Nanobody design against a Corynebacterium IrrE N-terminal-like domain-containing protein

The target was an IrrE N-terminal-like domain-containing protein from Corynebacterium, possibly a single domain of it: MMDPDALAEALGVILAEHTGGEKGRYYGGRHISLRRGLGPVNRRCALAHELGHLISGHDPTAAGWIRARQERQADEFAARLLISPIEYALAEQLHGPSLSAIAHELGVTVHLATTWQSLYERQSA

The starting nanobody, numbered sequentially rather than by an antibody scheme, was: QLQLVESGGGLVQAGGSMRLSCAASRNVFLDNVGWHRQAPGKQRELVAKIRVVETSYADSVKGRFTISRDNTKNTVYLQMNSLKVEDTAVYYCAAGDFYTLRSYWGQGTQVTVSS

This is the structural model for those sequences.
Amino acid sequence: MMDPDALAEALGVILAEHTGGEKGRYYGGRHISLRRGLGPVNRRCALAHELGHLISGHDPTAAGWIRARQERQADEFAARLLISPIEYALAEQLHGPSLSAIAHELGVTVHLATTWQSLYERQSA
Amino acid sequence: QLQLVESGGGLVQAGGSMRLSCAASRNVFLDNVGWHRQAPGKQRELVAKIRVVETSYADSVKGRFTISRDNTKNTVYLQMNSLKVEDTAVYYCAAGDFYTLRSYWGQGTQVTVSS
Repeated sequence: MMDPDALAEALGVILAEHTGGEKGRYYGGRHISLRRGLGPVNRRCALAHELGHLISGHDPTAAGWIRARQERQADEFAARLLISPIEYALAEQLHGPSLSAIAHELGVTVHLATTWQSLYERQSA
Repeated sequence: QLQLVESGGGLVQAGGSMRLSCAASRNVFLDNVGWHRQAPGKQRELVAKIRVVETSYADSVKGRFTISRDNTKNTVYLQMNSLKVEDTAVYYCAAGDFYTLRSYWGQGTQVTVSS
């Protein structure tokens, strides 16, 4: 598992804050902002998601189905960054198939745990 | 497919230094890249690993070995200082692909430390 702040620093990200709205924003280049007041889990996941846009070179002005694809790709990047197969398997063994319990154990949002499960199923099929 | 080629091994006297190189066929910045070693009659053991900027080391090499990466050359290095006879082994570069989760291994390079 990778600390997204360490990745952001290594990539020279210019990190700012904003009030209200979505949890994170990617503006293109190396510019990311996070919503002020996020709890630790939400902040970690939001930063990982925006790093997904940056790494993938997404166009921040994209709309429609292109934007939807970008959002899915950024979620998949964040899931790969924050969740390891070994850690997921251990959490599932400890808590059973409850995604909320697994997400809590892993310190990620349920959305990213679900994203990771979908990725694993596709790669294992 | 990810290809890894080790180089830099050879014979060195105890107390000496040596740098191993692992040339990758593509950028491995996000991948878990590590050095493993296997001495005759022993199990292969992890020596050091790097992913982005996070590094870790086996206790037996902490303070003596340094793993690093040059992204412009797609190369991961293992700087080995204060070498001991027990460091004698075949050293392997290995990487876990960030996207596919598959593992890839190099062919290995012999390091021999003489007293």

Nothing was measured in the laboratory; all structures and outcomes were computational predictions.

Trial 1, V53T+Y99L, scored below the starting design. V53 in CDR2 had grazed target M2, A6 and A10, while Y99 in CDR3 had rested against target R80 and made backbone hydrogen bonds to target R80 and Q123. The variant had no reliable predicted pose, and neither change could be blamed alone.

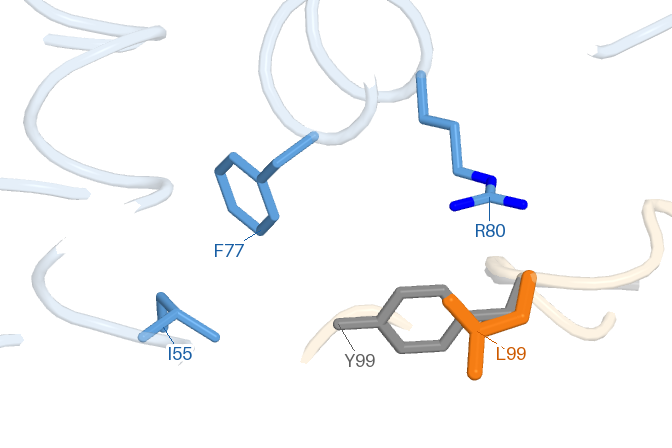
Y99L near target I55, F77 and R80, with the old side chain gray, the new one orange and target residues blue. These views use one predicted model apiece and draw its polar contacts as dashes; the discussion ignores those that don't recur across predictions.

Trial 2, F98I+Y99L, also came in below the start. Binder F98 had lain against target F77, R80 and L81, a helical patch that offered an aromatic ring plenty of nonpolar surface. The smaller, branched isoleucine may have covered it less well, but the variant could not be placed with confidence and the two changes were not separated.

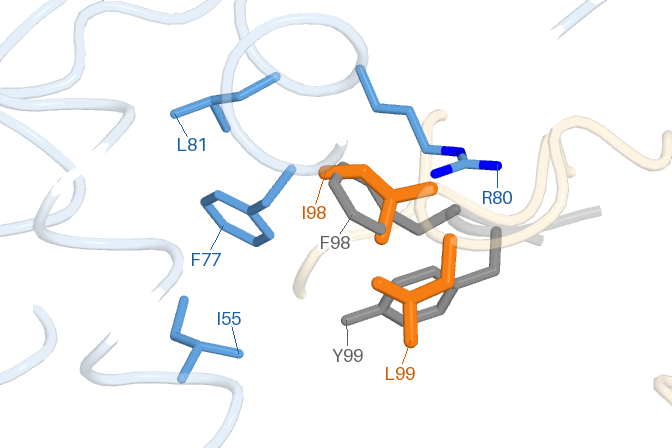
F98I+Y99L beside target I55, F77, R80 and L81.

In trial 3, F29P+N32D in CDR1 scored above the start and became the best design so far. F29 had leaned on target L7, whereas P29 had no stable contact. N32 had lacked a steady partner, but D32 sat against target S84 and hydrogen-bonded to it, as a carboxylate readily does with serine, despite the nearby negative charge of target E87.

The pose shifted too. Binder K49 gained a salt bridge to target E87, binder R51 a hydrogen bond to the target L81 backbone, and binder E54 contact with target D3. Binder L30 and V52 left target L7, and binder F98 left target L81. The new polar contacts plausibly outweighed the lost packing, although the gain belonged to the pair of changes.

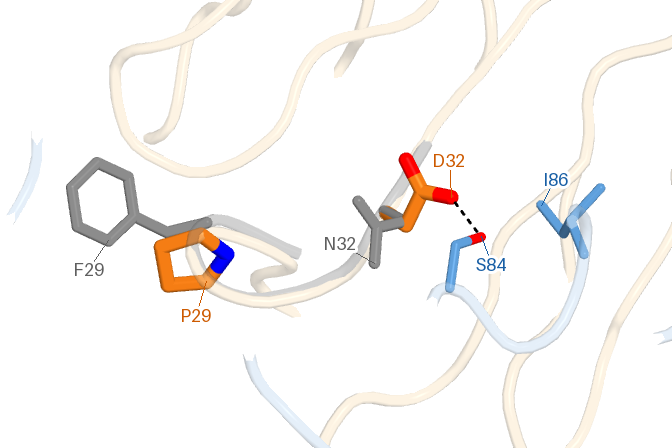
F29P+N32D with target S84 and I86, the old binder laid onto the new pose.

Trial 4 made the change G96L and scored below the best design so far. G96 in CDR3 had brushed target P85 and I86, but leucine found no lasting partner. The binder shifted, regaining contact between its V52 and target L7 while its D32 lost target S84. The added bulk probably did not fit the previous arrangement.

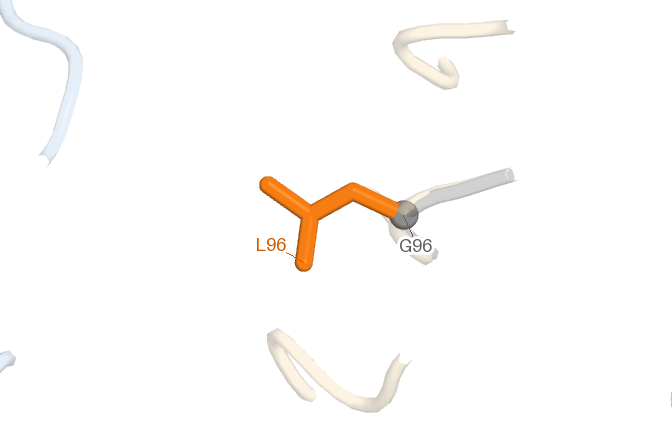
G96L, with the old binder laid onto the new pose and no target residue near enough to draw.

Trial 5, P29F+Y99L, fell far below the best design so far. Binder P29 had made no steady contact, and binder Y99 had bonded to target R80 through its backbone, which leucine could in principle also do. No dependable pose emerged, and the old contacts did not explain the drop.

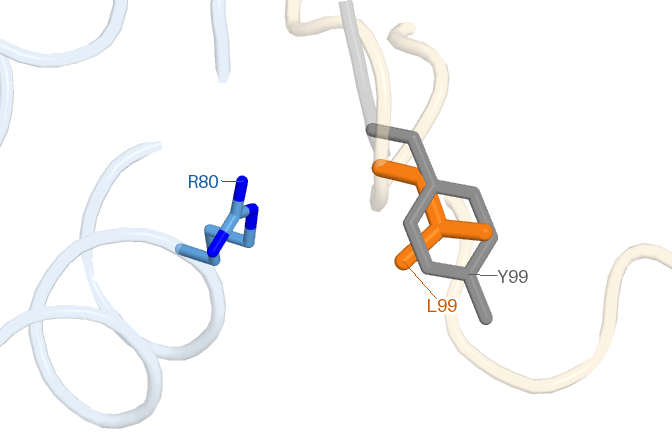
Y99L next to target R80.

With D97S+Y99L, trial 6 scored above the best design so far, and both changes were kept. S97 skimmed target P85 as the aspartate had, and L99 retained the backbone bond to target R80, so that bond needed no aromatic ring. Binder R51 gained packing against target M2, and binder F98 against target L81. Binder E54 moved away from the like charge of target D3, and binder L101 lost target P85. Since Y99L had appeared only in losing pairs until then, removing the charge at 97 may have helped CDR3 settle, but D97S was never tested alone.

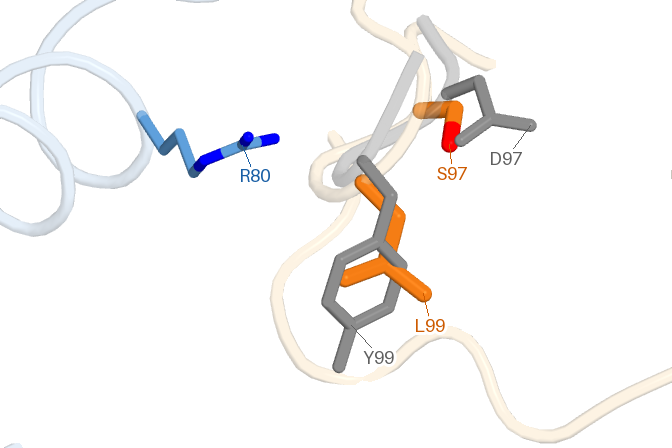
D97S+Y99L with target R80.

Trial 7, A95F+R102W, landed far below the best design so far. In CDR3, A95 had lightly touched target I86, and R102 had lain along target Y120 and S124. The large rings may have crowded the interface, though without a trustworthy pose this remained a guess.

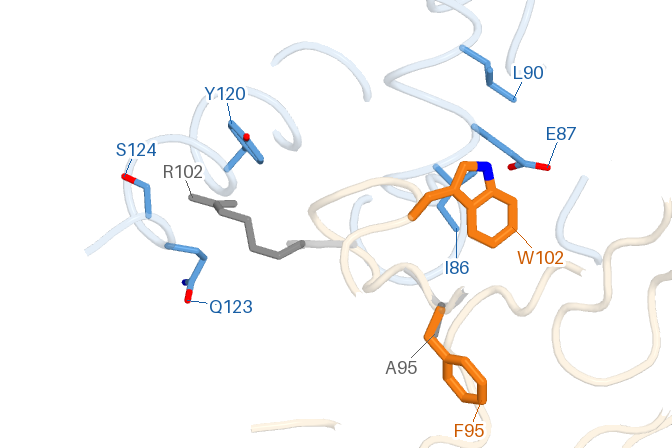
A95F+R102W laid onto the earlier design's pose, near target I86, E87, Y120 and S124.

The single change L101Y put trial 8 far below the best design so far. Binder L101 had nestled against W116, L119 and Y120 on a target helix, and the tyrosine variant could not be placed reliably. This hydrophobic site seemed to suit a compact aliphatic side chain better than a long ring with a polar tip.

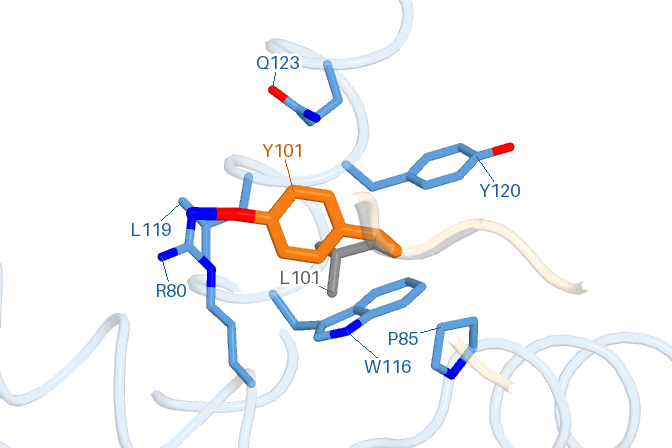
L101Y among target P85, W116, L119 and Y120.

Trial 9, E54P+L101I, likewise scored far below the best design so far. E54 in CDR2 had contacted target M2 and D3 and hydrogen-bonded to the D3 backbone, while binder L101 had occupied the site at target W116. Proline could have distorted CDR2, or isoleucine could have fitted poorly; there was no credible pose to settle which.

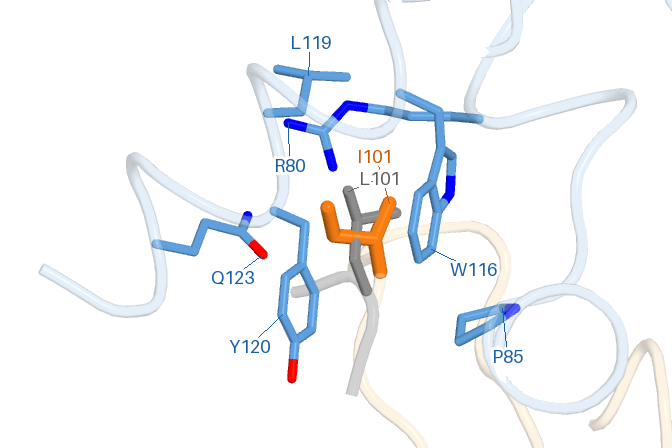
L101I facing target W116, L119 and Y120.

In trial 10, K49V scored below the best design so far. Valine gave up the lysine's salt bridge to target E87 and made no steady contact of its own. Binder R51 lost a hydrogen bond to the target R80 backbone, and binder F98 lost target L81. CDR2 gained packing at target M1 and M2, but its E54 approached the like charge of target D3. With so much rearranged, the decline could not be pinned on the salt bridge.

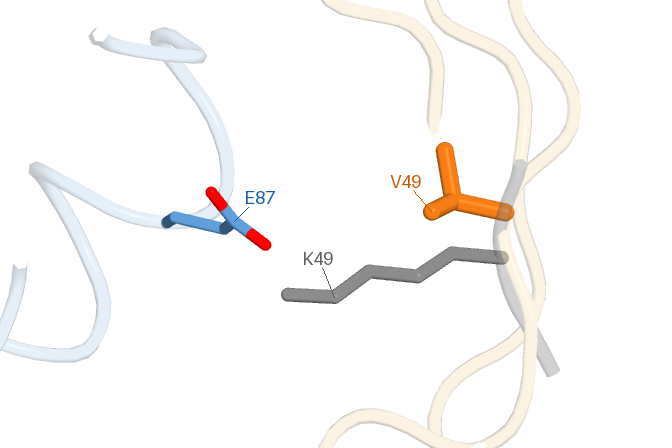
K49V opposite target E87.

Trial 11, E54D+L101V, scored about level with the best design so far and was not carried forward. D54 kept the hydrogen bond to the target D3 backbone but lacked the glutamate's packing against target M2 and D3. V101 reached target W116, L119 and Y120 just as leucine had. Shorter side chains of the same chemistry appeared tolerable, at least together.

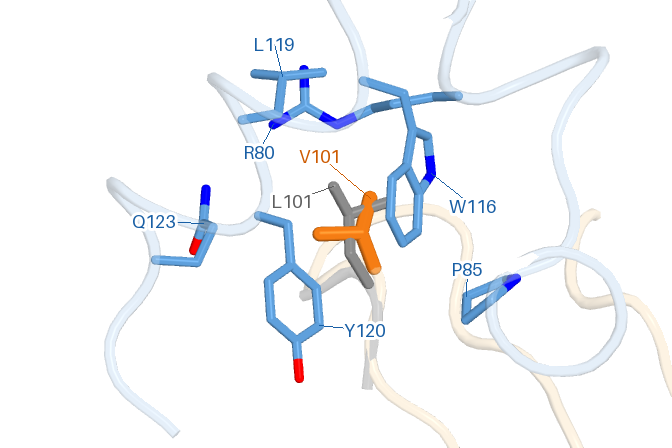
L101V beside target W116, L119 and Y120.

Trial 12, K49T, scored above the best design so far and was adopted. Like valine, threonine lost the salt bridge to target E87 and had no stable target contact, so the bridge was dispensable. Binder V53 also left target A6, and binder E54 neared the charge of target D3, neither of which explained a gain. Unlike K49V, however, this change spared the contacts of binder R51 and F98. A hydroxyl in place of valine's methyl may have supported the surrounding binder surface better.

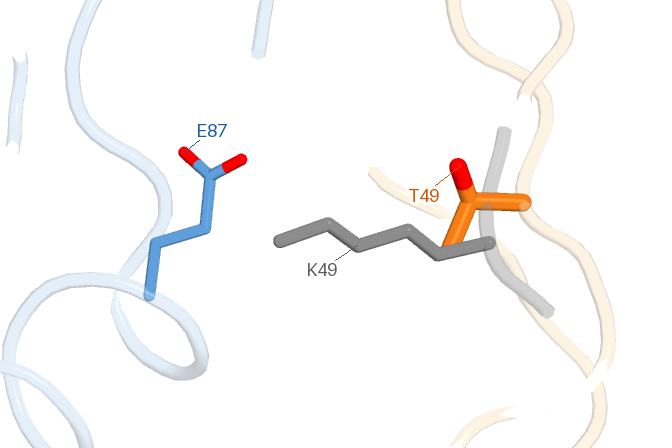
K49T opposite target E87.

E54I, in trial 13, came out below the best design so far. Isoleucine touched target A6 and removed the like-charge pairing with target D3, but it also gave up the packing against D3 and the hydrogen bond to its backbone. That bond, which aspartate had preserved in trial 11, was probably worth more than relief from the repulsion.

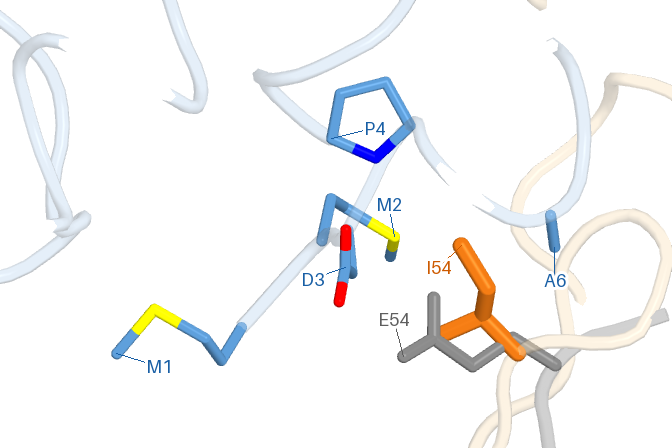
E54I near target M2, D3, P4 and A6.

Trial 14, D32N+S103T, dropped far below the best design so far. Binder D32 had been hydrogen-bonded to target S84, whereas binder S103 had only skirted target P85 and I86. The variant gave no reliable pose. Loss of the carboxylate, a stronger acceptor than the amide, seemed the likelier cause, although S103T could have contributed.

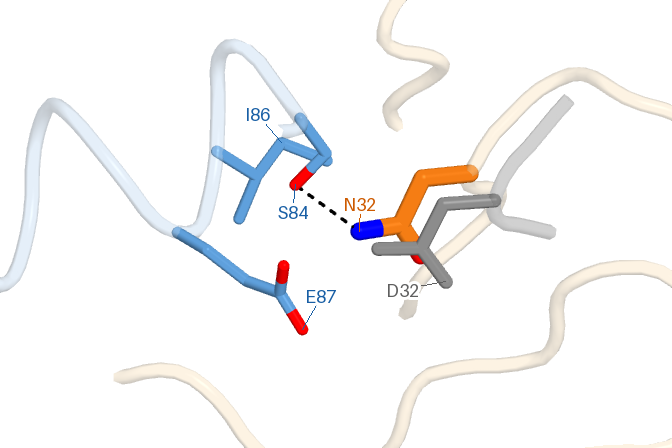
D32N with target S84, I86 and E87.

Trial 15 combined F98Q+T100S and scored far below the best design so far. Q98 kept the backbone bond to target R80 but lost the ring's packing against target F77, R80 and L81. Binder position 100 stayed marginal, near target Q123. Binder R51 lost its bonds to the target R80 and L81 backbone, and binder D32 its packing against target S84. New contacts at target P85 and I86 did not compensate. The pattern suggested that the ring helped hold neighboring interactions in place.

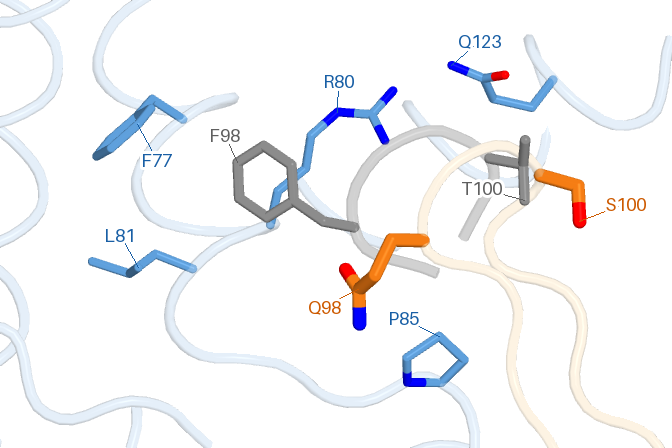
F98Q+T100S near target F77, R80, L81 and Q123.

In trial 16, P29F+T100S scored above the best design so far, and both changes were retained. The restored F29 just reached target L7, where proline had made no steady contact. T100 had grazed target R80 and Q123, and serine grazed only Q123. These small differences did not explain the gain. The result did point to F98Q as the likelier problem in trial 15. The design also now held both F29 and L99, the pairing that had fared badly in trial 5, so their effect apparently depended on the surrounding sequence.

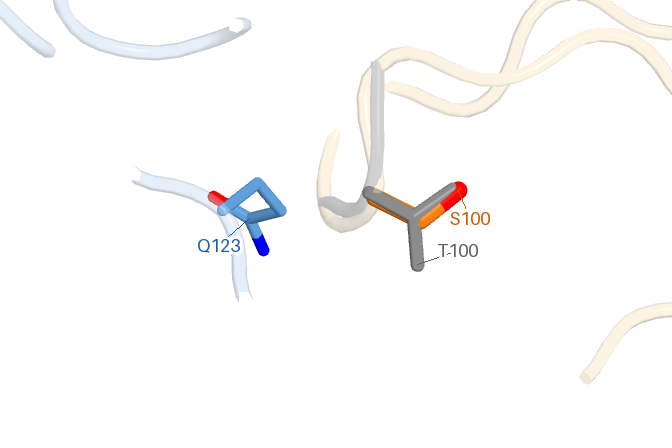
T100S next to target Q123.

Trial 17, D32M, ended far below the best design so far. Methionine lost the hydrogen bond and packing at target S84 and found no replacement. Farther away, binder L101 lost target L119 and binder R102 lost target Y120. This single change gave the clearest evidence that a short polar side chain mattered more here than avoiding the charge of target E87.

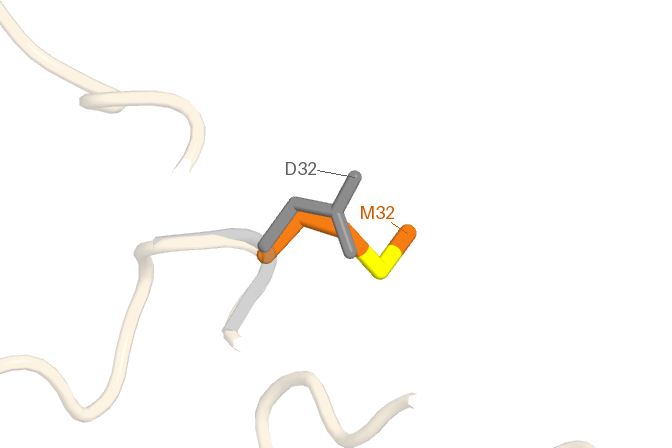
D32M, with the old binder laid onto the new pose and no target residue near enough to draw.

With V52L+F98S, trial 18 scored below the best design so far. The binder took a different pose, in which its L52 kept target M2 but lost L7. S98 only brushed target R80 and P85, without the phenylalanine's packing or backbone bond. Losing the ring was again a plausible cause, though V52L may have shared in it.

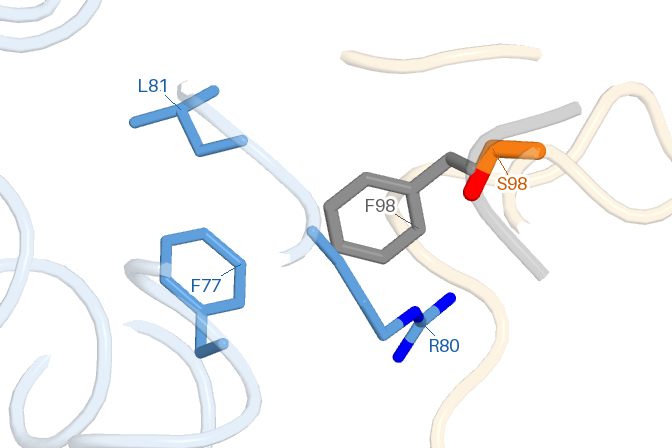
F98S beside target F77, R80 and L81.

Trial 19, S100T+R102K, scored far below the best design so far. Binder S100 had been at the fringe of target Q123, and binder R102 had rested on target Y120. Lysine lacks the flat guanidinium group that lets arginine lie against a ring, which may have mattered, but no convincing pose was available to explain so large a fall.

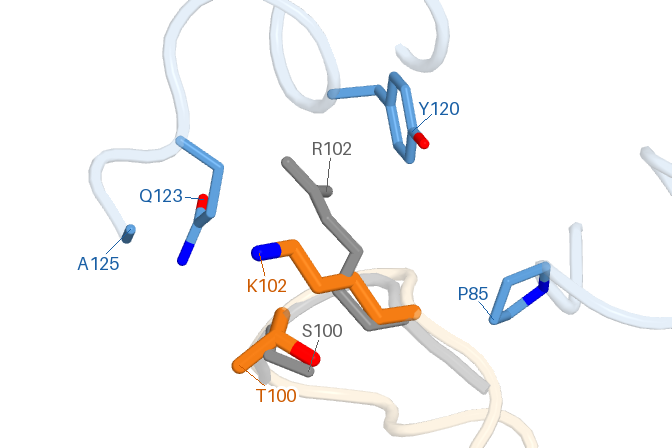
S100T+R102K laid onto the earlier design's pose, near target P85, Y120 and Q123.

The best design overall came from trial 16. It carried N32D+K49T+D97S+Y99L+T100S, scored far above the start and had a confidently predicted interface: QLQLVESGGGLVQAGGSMRLSCAASRNVFLDDVGWHRQAPGKQRELVATIRVVETSYADSVKGRFTISRDNTKNTVYLQMNSLKVEDTAVYYCAAGSFLSLRSYWGQGTQVTVSS

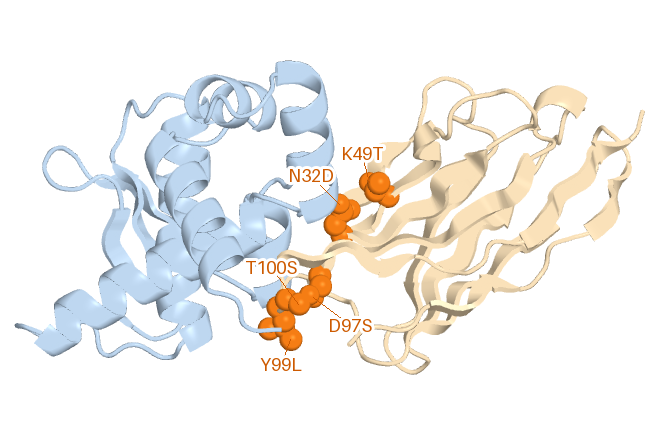
The final complex, with the target pale blue, the binder pale orange and side chains that differ from the start as orange spheres.

Against this target, the predictions favored a CDR3 that covered the nonpolar helical patches: phenylalanine at binder 98 against target F77, R80 and L81, and leucine or perhaps valine at binder 101 against target W116, L119 and Y120. Binder R102 added contact with target Y120, and binder L99 bonded through its backbone to target R80 and Q123. Around these, they favored aspartate at binder 32 for target S84, arginine at binder 51 for the target R80 and L81 backbone, and an acidic residue at binder 54 for the target D3 backbone. Binder V52 and V53 covered target M2, A6 and L7, and threonine was preferred to lysine or valine at binder 49.

The predictions disfavored leucine at binder 96, tyrosine at 101, and hydrophobic replacements at 32 or 54, even though these removed a like-charge pairing. Every variant lacking binder F98 or R102 also scored lower, although each carried a second change.